# Shaping a minibinder against a universal stress protein

The target is a universal stress protein from Halostagnicola sp. A-GB9-2, or possibly one domain of it, and the binder has 75 residues.

Target sequence: MKAVLATDLSAASEATIENETCLECLGRIGVDEMHLVTVIPSNVHAGMPGIDFENRRRKAIANYERVIERAGFDVDVHVVRGTPHRRIRGIAETIGASLTIVGSRGKSPLE

Starting binder: MLEIYFKKDDAEIAKKILEKLKGPYAVFIDGKLFLVRKENGELEVSRLENGKEEDPTKEEVAKVLRALLDKIEDN

In silico complex, binder last:
Amino acid sequence: MKAVLATDLSAASEATIENETCLECLGRIGVDEMHLVTVIPSNVHAGMPGIDFENRRRKAIANYERVIERAGFDVDVHVVRGTPHRRIRGIAETIGASLTIVGSRGKSPLE
Amino acid sequence: MLEIYFKKDDAEIAKKILEKLKGPYAVFIDGKLFLVRKENGELEVSRLENGKEEDPTKEEVAKVLRALLDKIEDN
Repeated sequence: MKAVLATDLSAASEATIENETCLECLGRIGVDEMHLVTVIPSNVHAGMPGIDFENRRRKAIANYERVIERAGFDVDVHVVRGTPHRRIRGIAETIGASLTIVGSRGKSPLE
Repeated sequence: MLEIYFKKDDAEIAKKILEKLKGPYAVFIDGKLFLVRKENGELEVSRLENGKEEDPTKEEVAKVLRALLDKIEDN
């Protein structure tokens, strides 16, 4: 089963990717191919700290890829620009993904 | 079938998700993994534990649906 794992490279996304119990559960429900998707929102950054931001992004992606591979999944990485939900949905349709995985910070009931 | 299991605000969130949901989603929140899918025109939410679906609490369902709506709707 193919899955899209959507990440904005935040702490909430790290908790998903590095959570051994959650990766095991995904494997047990039949996920074997993971598509790590990160979307760079067009309206978030005006290109101010390009080199340092890009280096941190590359390192985070490489780490996530290694963690997912060690958990026993085939992994492919997609770095795209645009509207997150539209790009995530478009990639899921293109690859024929059966599941889309998203993370949240688990904020209190204030929201 | 029970039609009154949600508060009014939660029912509106569920309705919006039903209109946009194209396939099953997994939501990772509070260190737990939840599966959300469309079954017989209704949303089903389960907590995944050891690869098995367990019944979530009403509070967990509300959190999961709000988090999912944020991810599938562009505000």

Every structure and binding outcome here is a computer prediction, not a measurement.

The binder lays its first strand alongside a target strand. Binder Pro24, Ala26 and Phe28 form backbone hydrogen bonds along target Thr100, Val102 and Ser104. Binder Phe28, Leu33 and Leu48 rest against the target's helical flank, while binder Lys71 and Asp74 reach target Val102 and His85, respectively.

Each step is compared with the baseline, the best design so far.

## 1. A26P and V27F

These swaps in the binder's first strand are predicted to disfavor binding strongly, and the baseline stays. Ala26 packs against target Leu99 and Ile101, while Val27 grazes target Val102. The variant has no reliable pose. Proline lacks an amide hydrogen and probably interrupts the strand pairing, though phenylalanine may also contribute.

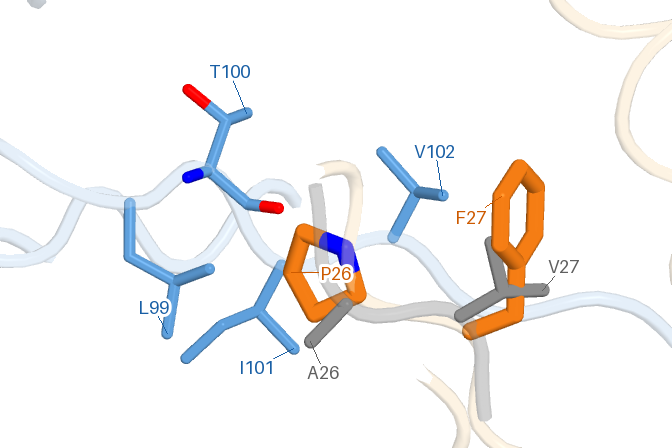
A26P and V27F, laid onto the earlier pose near target Leu99 to Val102, with old side chains gray, new ones orange and target residues blue. The close-ups each come from a single predicted structure, whose polar contacts are dashed; only those that persist from model to model count as bonds in the text.

## 2. V27I and G51E

Predicted affinity after these swaps stands far below the baseline's, so both are dropped. Binder Gly51 sits in a loop brushing target Cys25, Arg28 and Ile29. With no dependable pose, we can only infer that glutamate crowds this approach or that the strand resists even a slightly larger residue at 27.

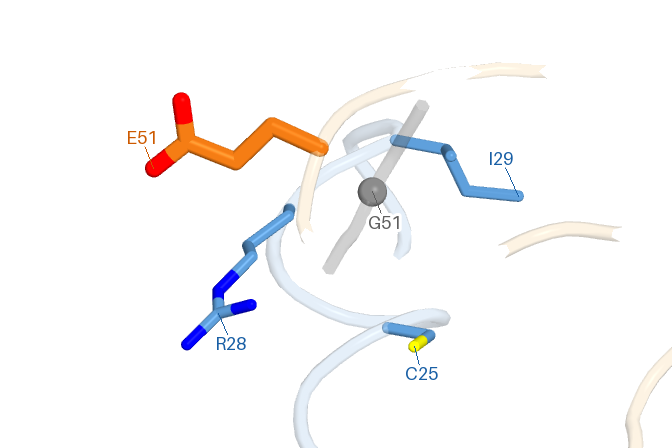
G51E beside target Cys25, Arg28 and Ile29.

## 3. L33A and K63P

The modelled effect of this pair is unfavorable, and neither is kept. Leu33, on the binder's second strand, packs against target Leu26, which alanine would struggle to reach. Lys63 has no stable target contact, but proline could distort its helix. No trustworthy pose emerges to separate these explanations.

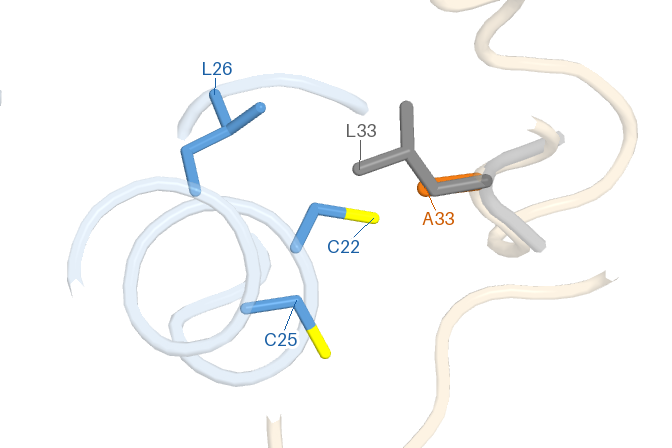
L33A near target Cys22, Cys25 and Leu26.

## 4. A26M and G51Q

The prediction for these swaps is a large loss of affinity, leaving the baseline unchanged. Again the binder cannot be placed with confidence. Methionine may be too long for the space alanine occupies against target Leu99 and Ile101, and glutamine may burden the glycine loop.

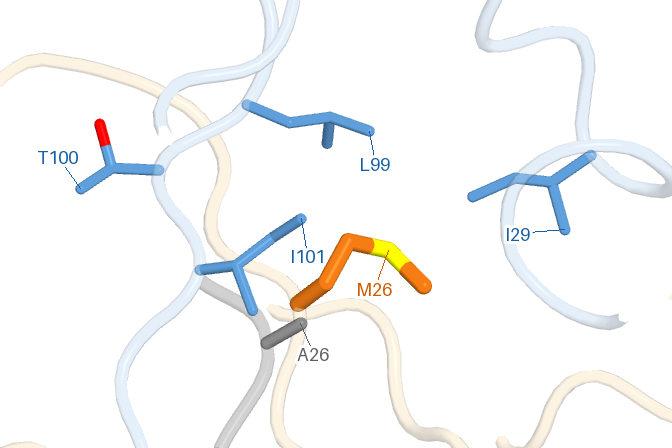
A26M among target Ile29, Leu99, Thr100 and Ile101.

## 5. L21I and G23H

These loop swaps are predicted to favor binding, and both enter the baseline. Binder position 21 makes no lasting target contact either way. Gly23 makes none either, but His23 packs against target Ser98 and Leu99 and hydrogen-bonds to Thr100. Its polar ring extends the interface just before the strand and is the likelier contributor.

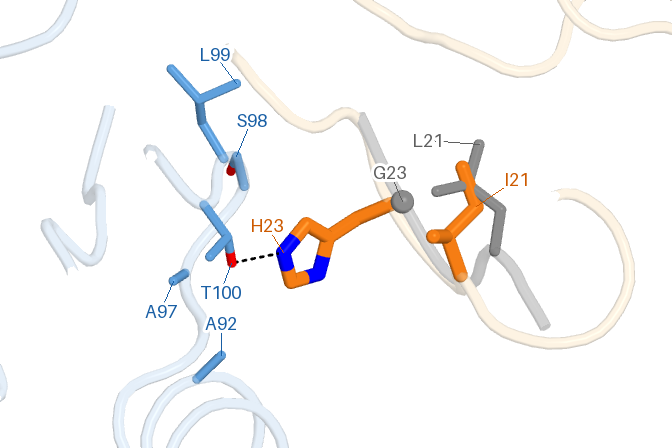
G23H and L21I with target Ala92 and Ala97 to Thr100.

## 6. V27R and I72M

Computed affinity with this pair falls far below that of the baseline, which is retained. Binder Val27 packs on target Val102, and Ile72, in the second helix, meets target His85 through packing and a backbone hydrogen bond. The variant's pose is uncertain. Charged arginine seems a poor replacement at a nonpolar contact, although methionine's role is unresolved.

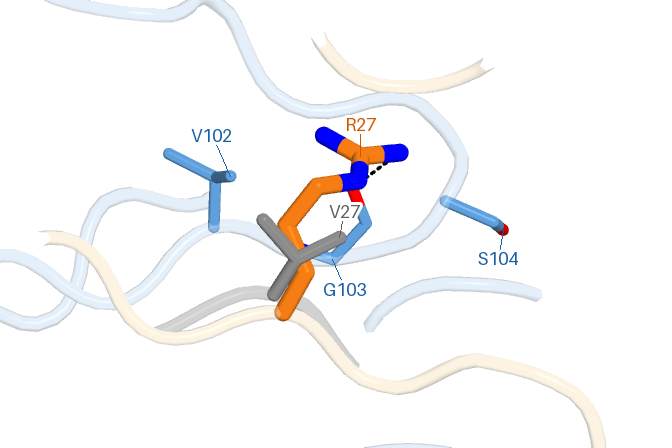
V27R near target Val102, Gly103 and Ser104.

## 7. I29V and K71R

These swaps have essentially no predicted effect and are not adopted. Binder Arg71 preserves lysine's packing on target Val102 and its hydrogen bond to the Gly103 backbone, adding a salt bridge to Asp8. Meanwhile, the shorter binder Val29 only skims target Ser104, and binder Phe28 loses target Asn19. Gains and losses may cancel.

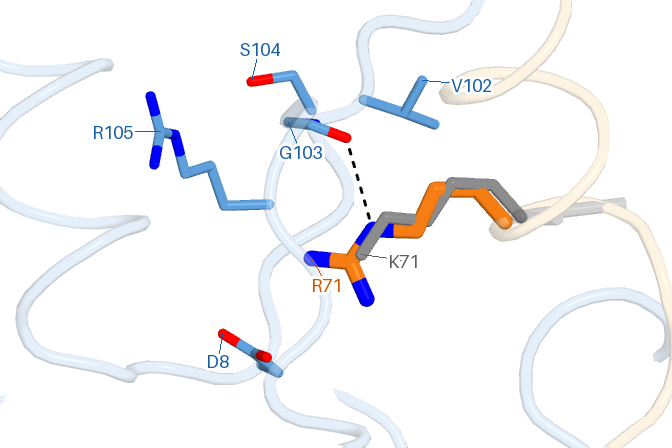
K71R with target Asp8 and Val102 to Arg105.

## 8. K22G and E54V

For this pair, no appreciable change in affinity is expected, so the baseline holds. Glycine gives up binder Lys22's faint contact with target Glu93, and position 54 has no consistent contact either way. Elsewhere, binder His23 bonds to the target Ala97 backbone and binder Asp74 meets target Thr83, without evident benefit.

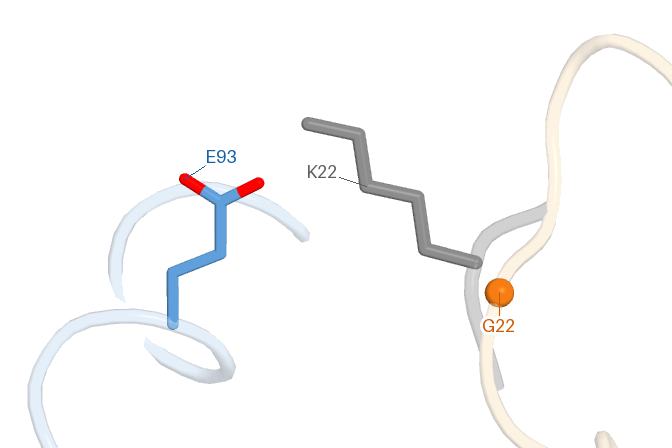
K22G near target Glu93.

## 9. P24R and A67I

Together these swaps strongly disfavor binding in the model and are discarded. Binder Arg24 keeps proline's backbone bond to target Thr100. In the second helix, Ile67 packs on target Ser104, which alanine only grazes. However, binder Ile29 loses Ser104, and binder Lys71 loses its bond to target Gly103. Isoleucine may displace its neighbors, or removing proline may loosen the strand's entry.

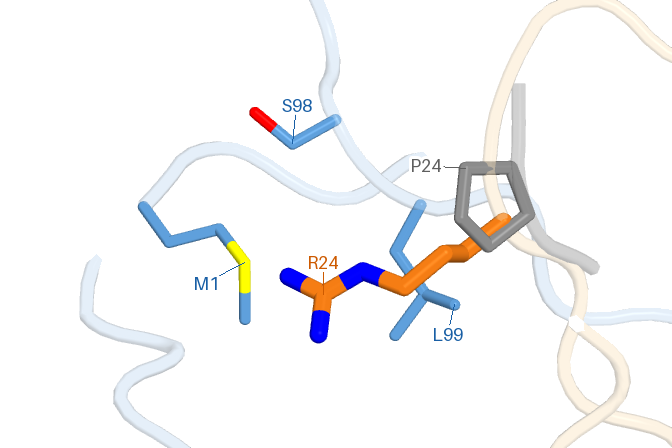
P24R near target Met1, Ser98 and Leu99.

## 10. E49D and I72V

Predicted affinity after these swaps is about level with the baseline's, and they are set aside. Shortening binder Glu49 removes a marginal contact with target Cys25. Binder Val72 retains both the packing and the backbone bond to target His85, suggesting that a smaller branched side chain suffices.

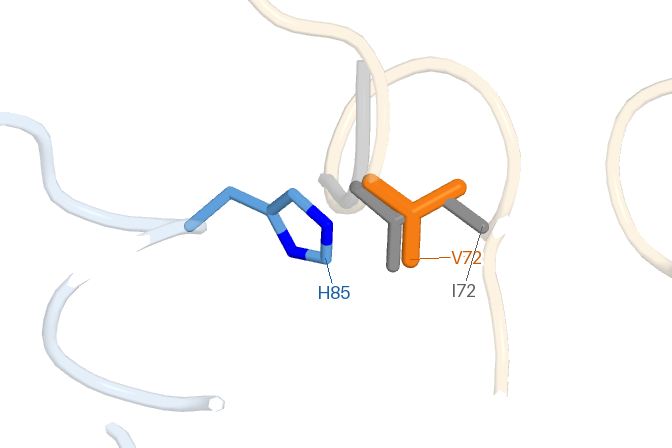
I72V against target His85.

## 11. Y5K and K71V

The computed effect of these swaps is favorable, and they join the baseline. Binder position 5 has no persistent target contact before or after. Val71 still packs on target Val102 but gives up lysine's bond to Gly103. A compact nonpolar group may suit this spot, yet the contacts do not explain the gain, and Y5K could act indirectly.

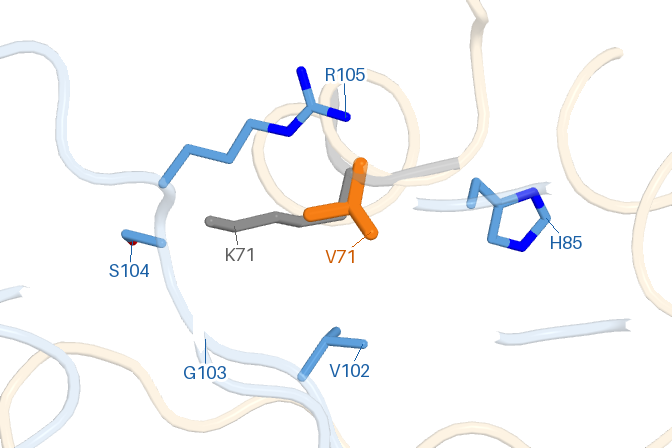
K71V with target His85 and Val102 to Arg105.

## 12. L2P, A67F and I72V

This trio brings a predicted gain of affinity and becomes the baseline. Binder position 2 remains without steady contact, and Val72 keeps its hold on target His85. Where Ala67 now has no lasting contact, Phe67 covers target Val102, Gly103 and Ser104. Binder Tyr25 and Val71 stop packing on Val102, Tyr25 meets target His85, and binder Leu33 adds target Cys22 and Cys25.

A flat ring can lie close over glycine, making A67F the plausible driver, though it is never tested alone.

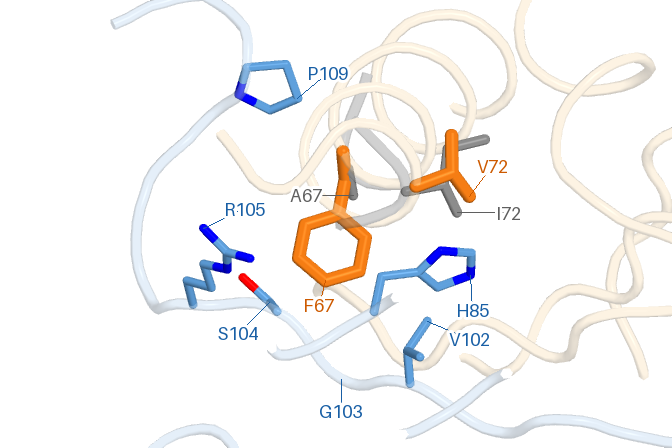
A67F and I72V with target His85, Val102 to Arg105, and Pro109.

## 13. K22L, F28R and L48R

These swaps are expected to disfavor binding and are not carried forward. Binder Leu22 gains packing on target Arg89 and Glu93. Binder Arg28 keeps the strand pairing but trades phenylalanine's packing on target Thr16, Asn19 and Cys22 for Glu20 contact and hydrogen bonds to the Asn19 and Glu20 backbones. Binder Arg48 largely loses target Ile29, and binder Leu33 loses target Cys22 and Leu26. The new contacts apparently cannot replace this nonpolar packing.

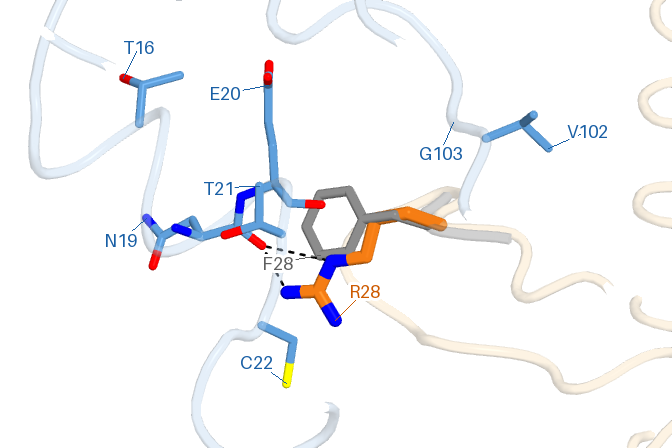
F28R with target Thr16, Asn19 to Cys22, Val102 and Gly103.

## 14. V27T, F28L and F67D

Modelled affinity after these swaps stands below the baseline's, so none is kept. Binder Thr27 bonds to the target Val102 backbone. Binder Leu28 retains only target Thr16, losing the strand bonds, and Asp67 replaces broad ring packing with a hydrogen bond to target Ser104. Removing both rings probably costs more than the polar contacts return.

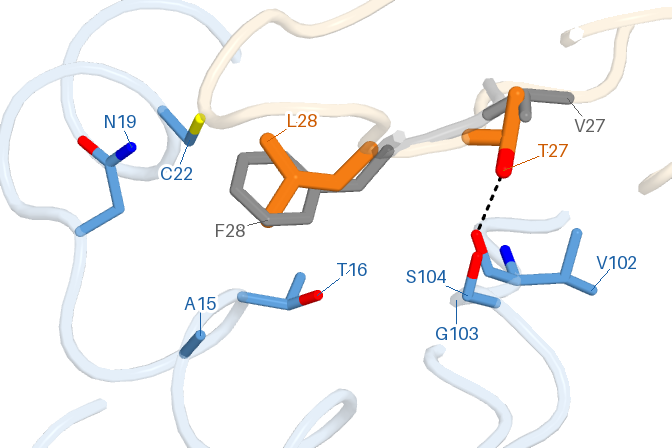
F28L and V27T near target Ala15, Thr16, Asn19, Cys22 and Val102 to Ser104.

## 15. A26F and E49A

The predicted effect of this pair is strongly unfavorable, and the baseline stands. Binder Phe26 keeps its backbone bonds and target Ile101, but exchanges target Leu99 for Leu26 and Ile29. Binder Leu33 loses target Leu26, and binder Tyr25 loses target His85. Since E49A removes only a glancing contact with target Cys25, crowding by the ring is the likelier cause.

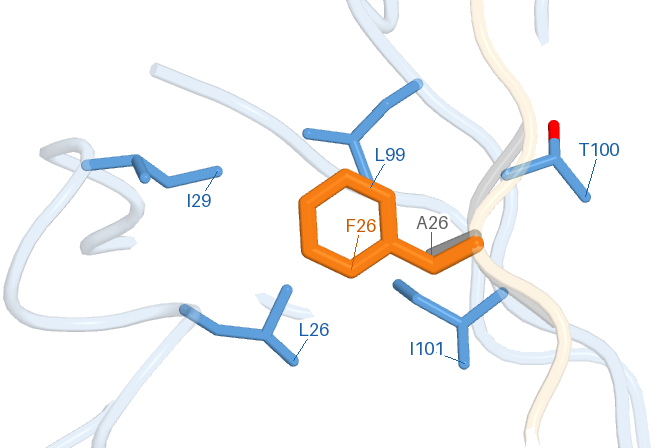
A26F among target Leu26, Ile29 and Leu99 to Ile101.

## 16. F28L, V71W and N75E

A loss of affinity is predicted for these swaps, which are also dropped. Binder Leu28 keeps its strand bonds here but loses target Asn19. Trp71 packs on target Ile88 and Val102, and Glu75 brushes target His85. Binder Tyr25 loses His85, and binder Asp74 loses target Thr83. Leucine may underfill its site, or tryptophan may disturb nearby packing.

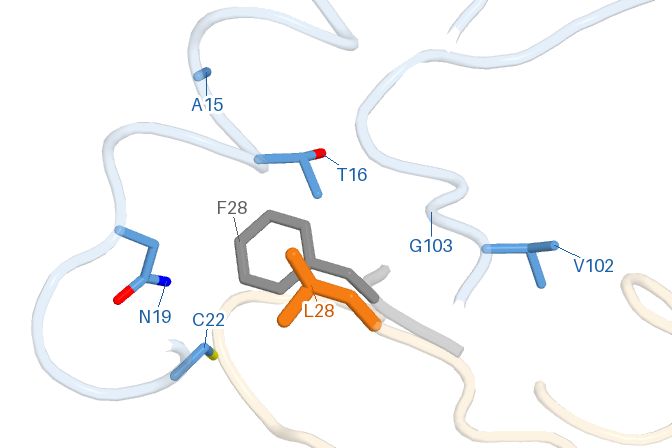
F28L near target Ala15, Thr16, Asn19, Cys22, Val102 and Gly103.

## What this target wants

The best design comes from step 12 and carries L2P, Y5K, L21I, G23H, A67F, K71V and I72V. Its predicted binding is far better than the starting design's, with a confidently modelled interface.

Final binder: MPEIKFKKDDAEIAKKILEKIKHPYAVFIDGKLFLVRKENGELEVSRLENGKEEDPTKEEVAKVLRFLLDVVEDN

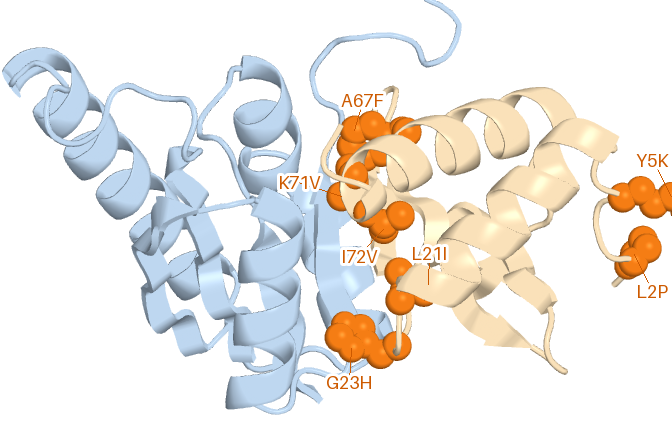
The final complex, with the target pale blue, the binder pale orange and side chains that differ from the start as orange spheres.

The predictions favor a binder strand paired through positions 24, 26 and 28 with target Thr100 to Ser104, keeping small alanine at 26 and valine at 27. Around it, they favor histidine at 23 against target Ser98 to Thr100, an aromatic ring at 28 against target Thr16, Asn19 and Cys22, and another at 67 over target Val102 to Ser104. Leucines at 33 and 48 cover the target's helical flank. Compact valines suit 71 and 72, with binder Tyr25, Val72 and Asp74 gathered around target His85.

Because the swaps come in groups, these preferences are inferences. They argue against proline or bulk at binder position 26, larger residues at 27 or 51, and trading nonpolar packing at 28, 48 or 67 for charged side chains, even when new hydrogen bonds appear.